# Substitutions in a nanobody against a bacterial SUI1 domain-containing protein

The target was a bacterial SUI1 domain-containing protein, possibly a single domain of a longer chain. Its site comprised two helical segments and neighbouring loops, including a proline-rich stretch. All structures and outcomes here were computed, and none was tested by experiment.

Target sequence: MRQESYKKQVPQGTQVYSTDPDPLPPPAAPDPGPPPKQQTARIWRDSKRRKGKTVTVIGGLQHDPATFEELLKTLKKSLGAGGTFKDGEIEIQGDHREAISAFFLKLGYKVKAVGG

Starting nanobody: QVQLVESGGGVVQTGDSLMLSCTVSGHTFIIVVLGWFRQTPRKQREFVAAIRWIPVSTIYGNSVKGRFTVSRDNAKNMVYLRMNSLKPEDTAVYFCAVRGDGTLDPITPENYDYWGQGTQVTVSS

Computed backbone of the complex, before any changes:
């Protein structure tokens, strides 16, 4: 194998490649885990973890990091609120339980409201 | 209301590549799927490709697998369709469409909420 033995053969981004010498491309998107209909988004309000400031927490989901990143970004944008993702849970500033529940239902998830 | 504008169409030769863009603007409609469809003068609208936001995934029509790639620019509310190895059979008006309902299949045009006006792609022999 030559030094750049590939000679710019496949632009490497092998780990990012959707390119493939075969006519069928590799999957372009990461494996997101189980489909939404097989997951339940648990949604609750929490006032204790942020010095009394109310947050809405979403837990109980299994996804790859890219899907959690997109979930967080989309929720923050659509609600005009701050938020973070940590330890498998999403926190959104404010009490947005109703809107977040509708959001997950529209995505095809099951939703369970957890006492607040 | 959501507005979709396709761009990047044109006349190219067999074997060329072309990238279409779909620019999404308007109110805060939550997009879950953006699909690309195409229509030729003699055929019904054909599914080309779709990208799903959540979970992150893509799906391609059989006639374009291996040649087309759909991708998304998170910061610009734009979605791209890169079309490689173009053939005369790819000549069509290409439309982007979006929907917020994640429970419906991505290949059925009637499942999409908003449509662009289309951009012409013509592939010469």
């Amino acid at each position: 194998m030559r030094q750049e033995s590939y000679k710019k053969q496949v632009p490497q981004g092998t780990q990012v490649y959707s390119t493939d010498p075969d006519p069928l491309p590799p999957p372009a998107a990461p494996d997101p885990g189980p489909p939404p209909k097989q997951q339940t988004a648990r949604i609750w309000r929490d006032s204790k973890r942020r010095k009394g400031k109310t947050v809405t927490v979403i837990g109980g989901l299994q996804h790859d990091p890219a899907t959690f990143e997109e979930l967080l970004k989309t929720l923050k944008k659509s609600l005009g609120a701050g938020g973070t993702f940590k330890d498998g849970e999403i926190e959104i500033q404010g009490d947005h339980r109703e809107a977040i529940s509708a959001f997950f239902l529209k995505l095809g998830y099951k939703v369970k409201a957890v006492g607040g | 209301q959501v507005q979709l504008v396709e761009s990047g169409g044109g006349v190219v030769q067999t074997g060329d590549s072309l990238m279409l863009s779909c620019t999404v603007s308007g109110h805060t409609f939550i997009i879950v799927v953006l699909g690309w469809f195409r229509q030729t003068p003699r055929k019904q609208r054909e599914f080309v490709a779709a990208i799903r936001w959540i979970p992150v995934s893509t799906i391609y029509g059989n006639s374009v697998k291996g040649r087309f790639t759909v991708s998304r620019d998170n910061a610009k509310n734009m979605v791209y369709l890169r079309m490689n190895s173009l053939k005369p059979e790819d000549t069509a008006v290409y439309f982007c469409a979006v929907r917020g309902d994640g429970t419906l299949d991505p290949i059925t045009p009637e499942n999409y909420d908003y449509w662009g006006q289309g951009t012409q792609v013509t592939v010469s022999s």

Numbering runs sequentially along each chain, without an antibody scheme, and all substitutions were in the nanobody.

In the starting model, CDR2 made most of the contacts. Its Trp53 lay against target Glu70, Ile54 against Glu70, Leu71, Thr74 and Leu107, Pro55 against Pro36, His63 and Thr67, and Val56 against Ala66 and Thr67. Nanobody Val32 touched target Leu107, whose backbone accepted a hydrogen bond from Arg52 of CDR2. Gly102 of CDR3 hydrogen-bonded to target Lys106, backbone to backbone, and framework Arg72 formed a salt bridge with target Glu70. This design was the first lead.

## 1. I30V, T58S and D101S

This mutant was inferior to the start by the score. In CDR1, Ile30 had grazed target Thr74 and Ser78, whereas the smaller valine met Phe103 in a shifted pose. Position 58 had no lasting contact either way, and Ser101, like the aspartate, only brushed target Lys106. Removing a negative charge near that lysine may have cost something, but the substitutions were not separated.

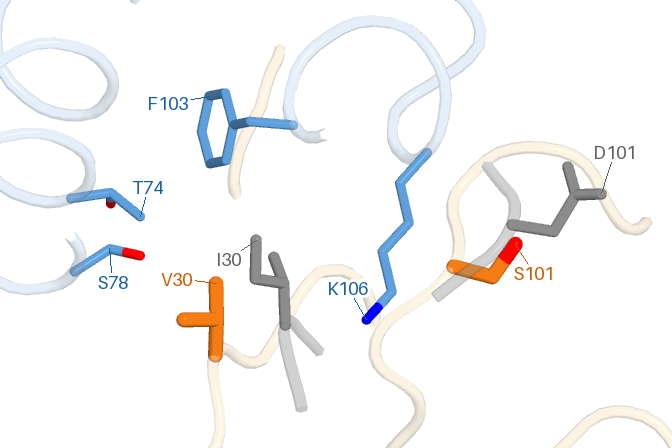
I30V and D101S near target Thr74, Ser78, Phe103 and Lys106, with old side chains gray, new ones orange and target residues blue. Only one of the repeated predictions is pictured each time, with dashes for its possible hydrogen bonds; the text counts only contacts that most of the models share.

## 2. I30L and W53R

The pair gave a large predicted gain. Trp53 had simply rested against target Glu70, while arginine formed a salt bridge with it and a hydrogen bond to Thr74. A long, positive hydrogen-bond donor suits this polar helix face and was the likelier cause, since Leu30 held no steady contact.

As the pose shifted, nanobody Phe29 settled against target Lys77 and Ser78, and nanobody Asp101 against Lys106. Val56 lost a backbone hydrogen bond to target Thr67. Framework Arg72 gave up its bridge to Glu70, but also escaped the like charge of target Lys73. Both substitutions were carried forward in the current lead.

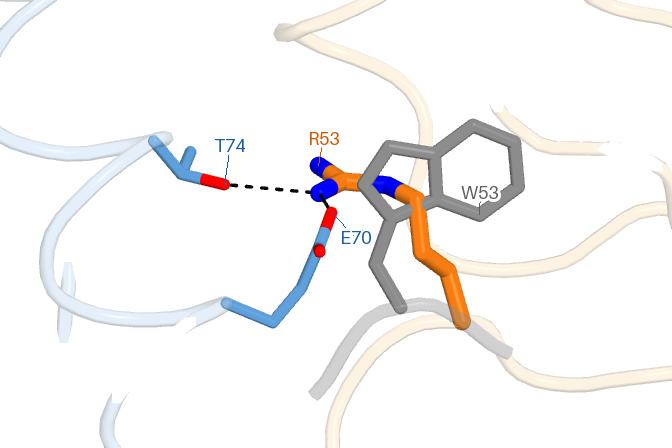
W53R beside target Glu70 and Thr74.

## 3. I54F, P55L and D101E

A large predicted loss followed, and the nanobody could no longer be placed with confidence. In the lead, Ile54 had fitted against target Glu70 and Leu71, Pro55 against Pro32, Pro36 and His63, and Asp101 against Lys106. A bulky ring at 54 or a looser backbone at 55 could have disturbed CDR2, though the longer acid at 101 could not be excluded.

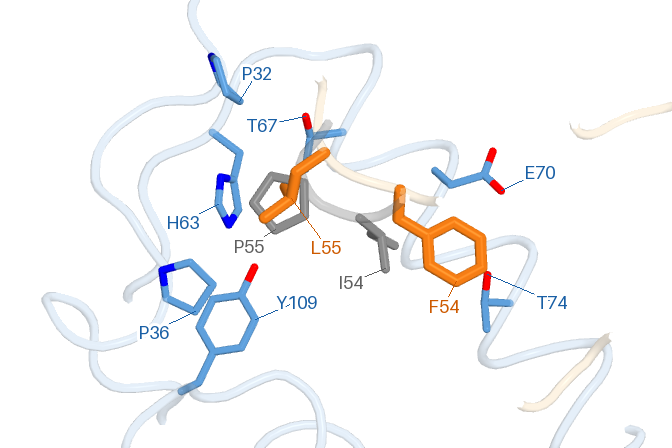
I54F and P55L overlaid on the earlier pose, near target Pro32, Pro36, His63, Thr67 and Glu70.

## 4. R53E

Alone, this charge reversal was far inferior by the score. Glutamate kept neither the salt bridge to target Glu70 nor the hydrogen bond to Thr74, and was presumably repelled by the former. The shifted nanobody brought Leu30 onto target Leu107, but lost the contacts of its Phe29 with Lys77 and its Asp101 with Lys106.

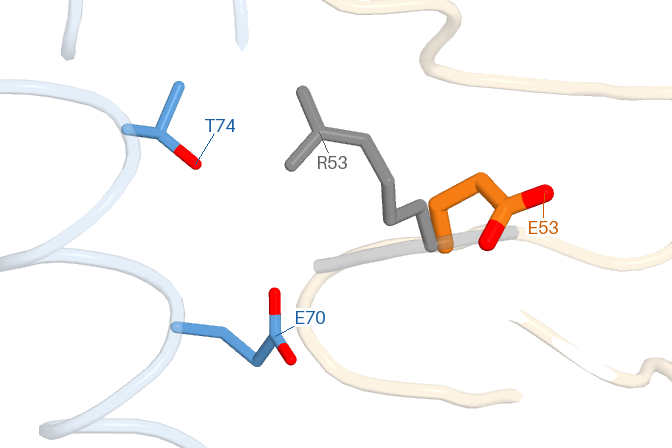
R53E with target Glu70 and Thr74.

## 5. I54E and G102I

The result was a large predicted loss, with no reliable pose. Glutamate replaced a hydrophobic side chain beside target Leu71 and would have put a like charge near Glu70. Isoleucine added a branched side chain where Gly102 had bonded to the backbone of target Lys106. Either could have been disruptive.

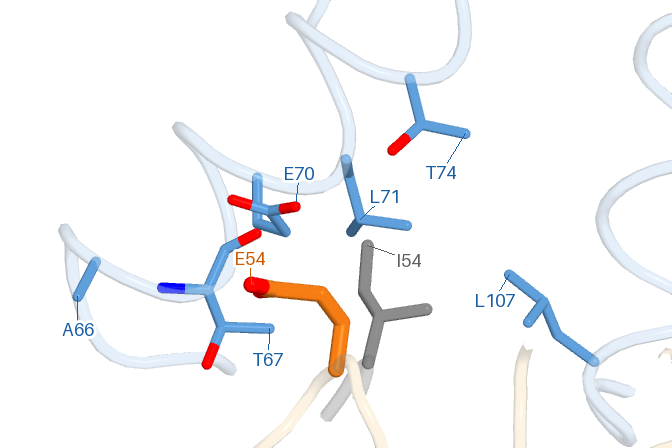
I54E overlaid on the earlier pose, among target Thr67, Glu70, Leu71, Thr74 and Leu107.

## 6. R53G

The glycine mutant was far inferior to the current lead by the score. Arginine's bonds to target Glu70 and Thr74 vanished, the pose moved, and nanobody Phe29 and Asp101 lost their packing. Since glycine brought no negative charge, repulsion alone seemed insufficient to explain mutant 4. The arginine itself appeared to anchor the pose.

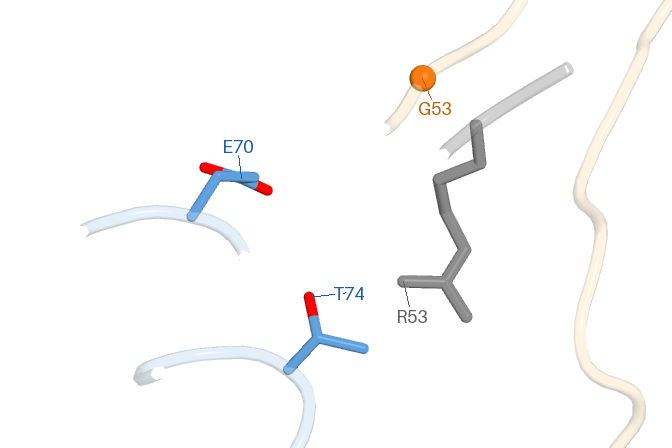
R53G with target Glu70 and Thr74.

## 7. P55Y and T103E

Together these produced a predicted loss. Tyr55 kept proline's contacts with target Pro32, Pro36 and His63, added Pro34 and Pro35, and hydrogen-bonded to the Gly33 backbone. In CDR3, Thr103 had skimmed target Leu105, Lys106 and Gly108, while glutamate lay against Gly108. The pose shifted, bringing framework Asn74 onto target Glu70 and undoing the packing of nanobody Asp101 on Lys106. That last change may have mattered, but the otherwise richer contacts did not explain the result.

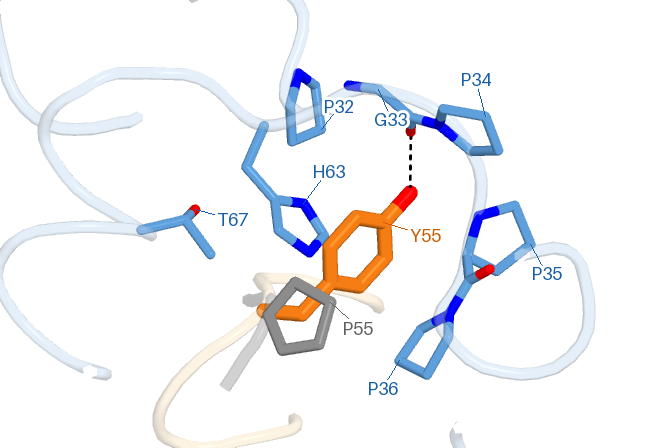
P55Y beside target Pro32 through Pro36, His63 and Thr67.

## 8. R53N, G100H and T103D

This combination was far inferior by the score and yielded no trustworthy pose. Asparagine, short and neutral, could not have reproduced arginine's salt bridge to target Glu70, which may have been enough to account for it. The two CDR3 substitutions added bulk and charge at positions that had only brushed the target around Lys106, and their share was unknown.

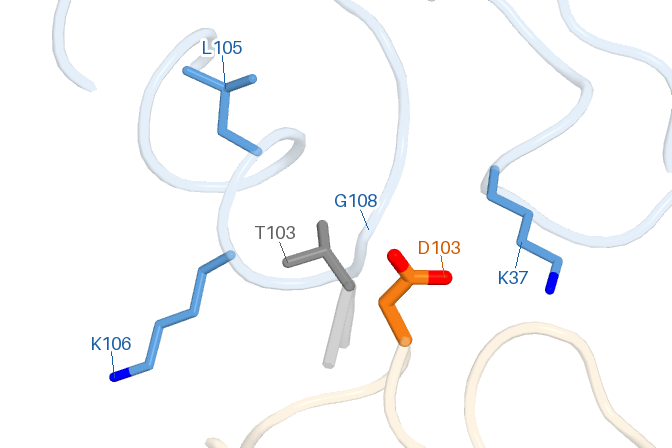
T103D near target Lys37, Leu105, Lys106 and Gly108.

## 9. R52F and G100Q

These substitutions brought a large predicted loss. Phenylalanine has no side-chain donor to replace the hydrogen bond from Arg52 to the backbone of target Leu107, and it found no stable contact in what was now a different pose. Gln100 grazed target Lys106 just as glycine had. The missing bond was a plausible cause, though it was not isolated.

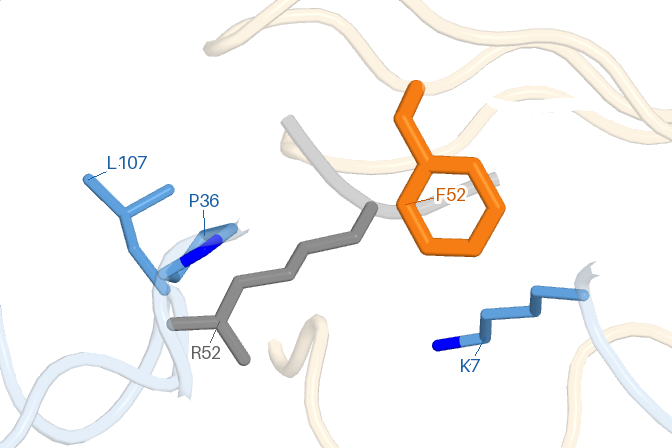
R52F with target Lys7, Pro36 and Leu107.

## 10. I54W and D101Y

The mutant fell far below the current lead by the score, without a dependable pose. Tryptophan may have been too large for the place Ile54 occupied against target Glu70 and Leu71. Tyrosine at 101 also exchanged a small acid beside target Lys106 for a neutral ring.

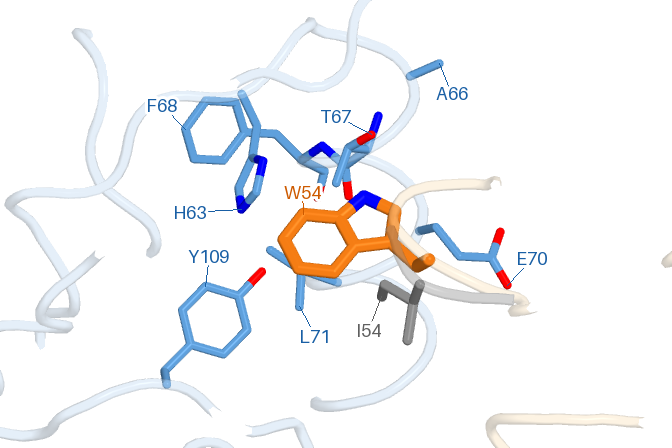
I54W overlaid on the earlier pose, near target His63, Thr67, Glu70, Leu71 and Tyr109.

## 11. F29T, P55Y and V56P

This set gave a predicted gain. Where Phe29 had contacted target Lys77 and Ser78, threonine sat against Thr74 and Lys77. Tyr55 again extended proline's contacts along target Pro32 and Pro34 to Pro36, retained His63 and bonded to the Gly33 backbone, this time also touching Tyr6. Pro56 lay against target Pro32, which valine had hardly reached, and the shifted pose put framework Asn74 against target Glu70.

Aromatic rings stack well on prolines, and Pro56 may have restored the loop rigidity given up at 55. Because Tyr55 had also appeared in the inferior mutant 7, its value seemed to depend on the accompanying substitutions. All three entered the current lead.

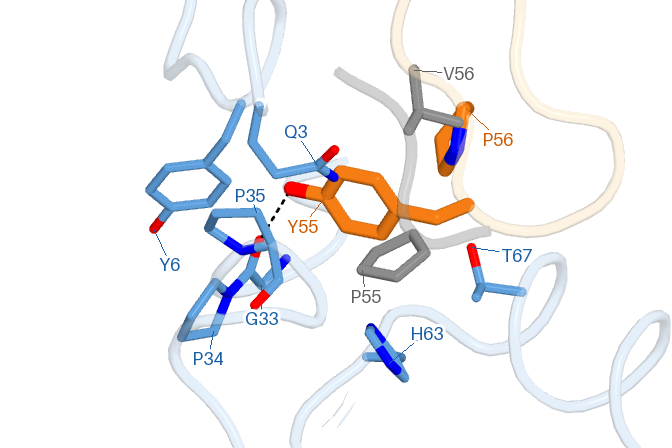
P55Y and V56P near target Tyr6, Gly33, Pro34, Pro35 and His63.

## 12. D105A

This single substitution caused a large predicted loss, leaving the placement uncertain. Asp105 of CDR3 had made no steady target contact, so the contacts offered no explanation. It may have supported the shape of its own loop.

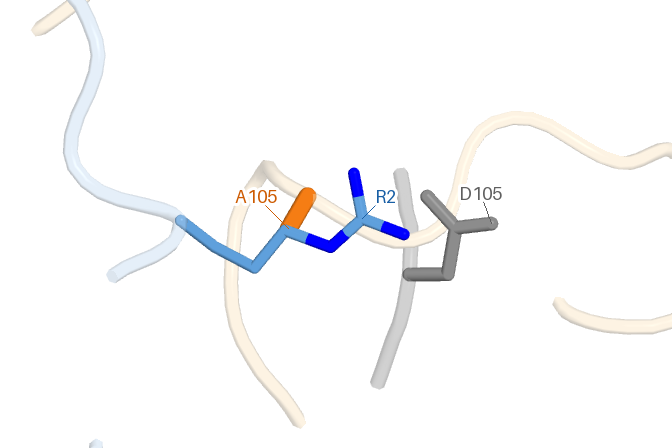
D105A overlaid on the earlier pose, with target Arg2.

## 13. T29Q, I54T and T58R

By the score, this mutant was far inferior, and no convincing pose emerged. In the current lead, Ile54 spanned target Glu70, Leu71, Thr74 and Leu107, and a smaller, polar threonine would probably have covered the leucines poorly. However, Thr29, against target Thr74 and Lys77, and Thr58, just reaching Glu4, were both lengthened at the same time.

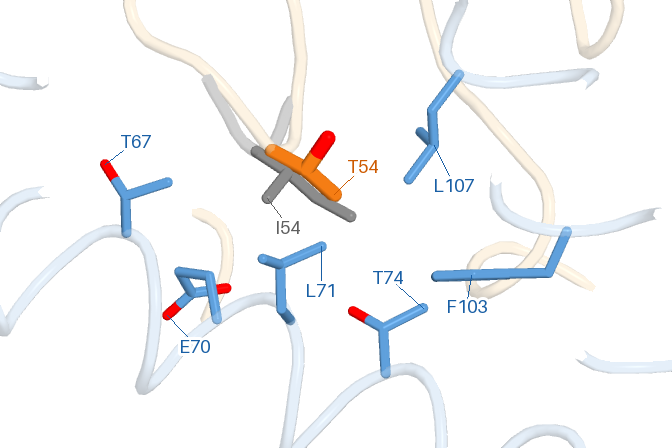
I54T overlaid on the earlier pose, among target Glu70, Leu71, Thr74 and Leu107.

## 14. S57N

A large predicted loss came from this modest change, again without a reliable pose. Ser57 had no persistent target contact to lose. An effect on the conformation of CDR2 was possible, but remained conjecture.

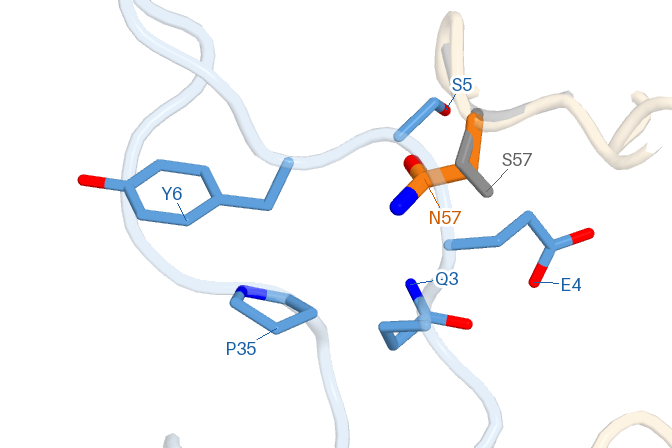
S57N overlaid on the earlier pose, near target Gln3 through Tyr6 and Pro35.

## 15. R99Q

The glutamine mutant was superior by the score. Neither side chain at this CDR3 position held a steady target contact, although the pose shifted. Any benefit was presumably indirect, perhaps through loop shape or reduced positive charge near a lysine-bearing surface. R99Q was carried forward in the current lead.

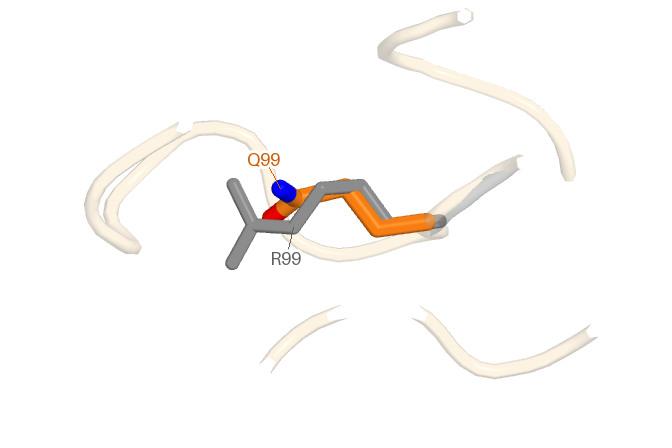
R99Q with the earlier nanobody overlaid on the new pose, and no target residue close enough to draw.

## 16. I54V, Y55L and G100A

These three gave a large predicted loss and no credible pose. Valine shortened the side chain lying against target Leu71 and Leu107. Leucine lacked both the ring Tyr55 had laid along the target prolines and the group needed to hydrogen-bond to Gly33. Ala100 added a methyl near target Lys106. Their separate effects could not be resolved.

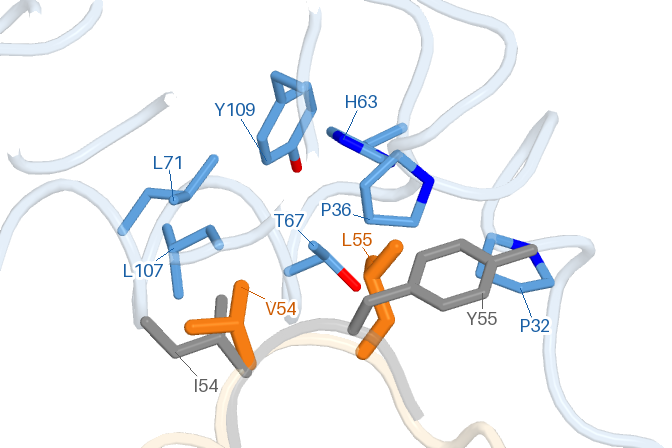
Y55L and I54V overlaid on the earlier pose, near target Pro32, Pro36, His63, Leu71 and Leu107.

## 17. T29N, Y55F and P56K

This mutant proved far inferior by the score. Phe55 lost the bond to target Gly33 and, in a shifted pose, kept Pro36 and His63 but exchanged the other prolines for Thr67 and Tyr109. Lys56 let go of target Pro32, and Asn29 retained Lys77 but not Thr74. The tyrosine hydroxyl may have helped hold the ring along the proline stretch, though Pro56 was removed too.

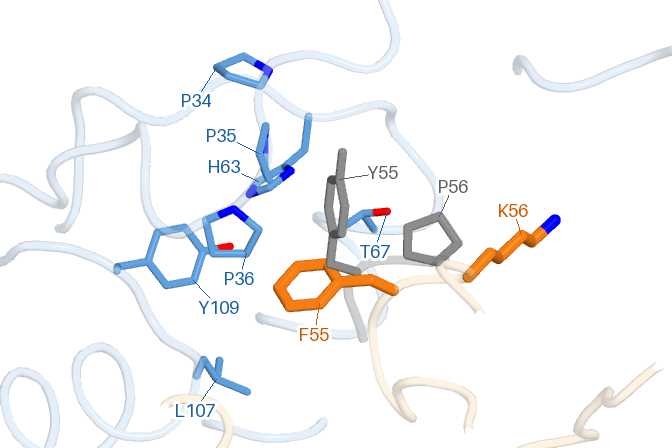
Y55F and P56K near target Pro34, Pro35, Pro36, His63, Thr67 and Tyr109.

## What this target wants from a binder

The best design was mutant 15, carrying F29T, I30L, W53R, P55Y, V56P and R99Q. It was far superior to the start by the score, and its interface was predicted with confidence.

Final nanobody: QVQLVESGGGVVQTGDSLMLSCTVSGHTTLIVVLGWFRQTPRKQREFVAAIRRIYPSTIYGNSVKGRFTVSRDNAKNMVYLRMNSLKPEDTAVYFCAVQGDGTLDPITPENYDYWGQGTQVTVSS

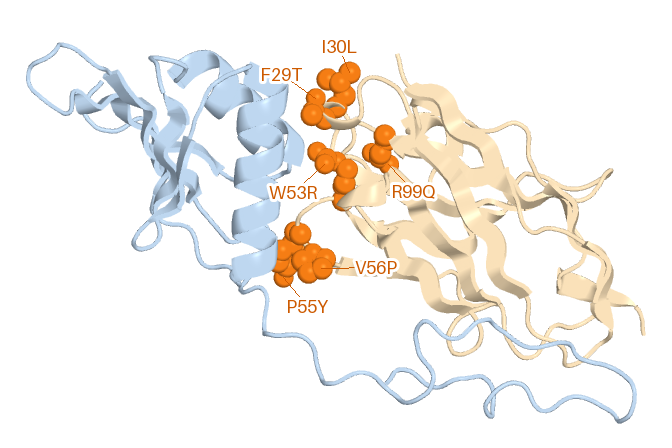
The whole final complex, with the target pale blue, the nanobody pale orange and side chains that differ from the start as orange spheres.

The predictions favored an interface built around CDR2. The clearest preference was for arginine at 53, pairing with target Glu70 and Thr74. Beside it, they favored the medium-sized, hydrophobic Ile54 against target Leu71 and Leu107, and Arg52 as a donor to the Leu107 backbone. Tyr55 with Pro56 suited the target's proline-rich loop when introduced alongside Thr29, which met target Thr74 and Lys77.

Around this core, nanobody Val32 covered target Leu107 and framework Asn74 touched Glu70. CDR3 held target Lys106 through the Gly102 backbone and the acidic Asp101, which formed a salt bridge in the final model.

The predictions argued against acidic or short side chains at 53. Every mutant that replaced Ile54 lost its pose, and every one that enlarged Gly100 fared much worse, though each carried other substitutions too. Lack of contact did not make a position free to change: S57N and D105A each brought a large predicted loss, while R99Q brought a predicted gain.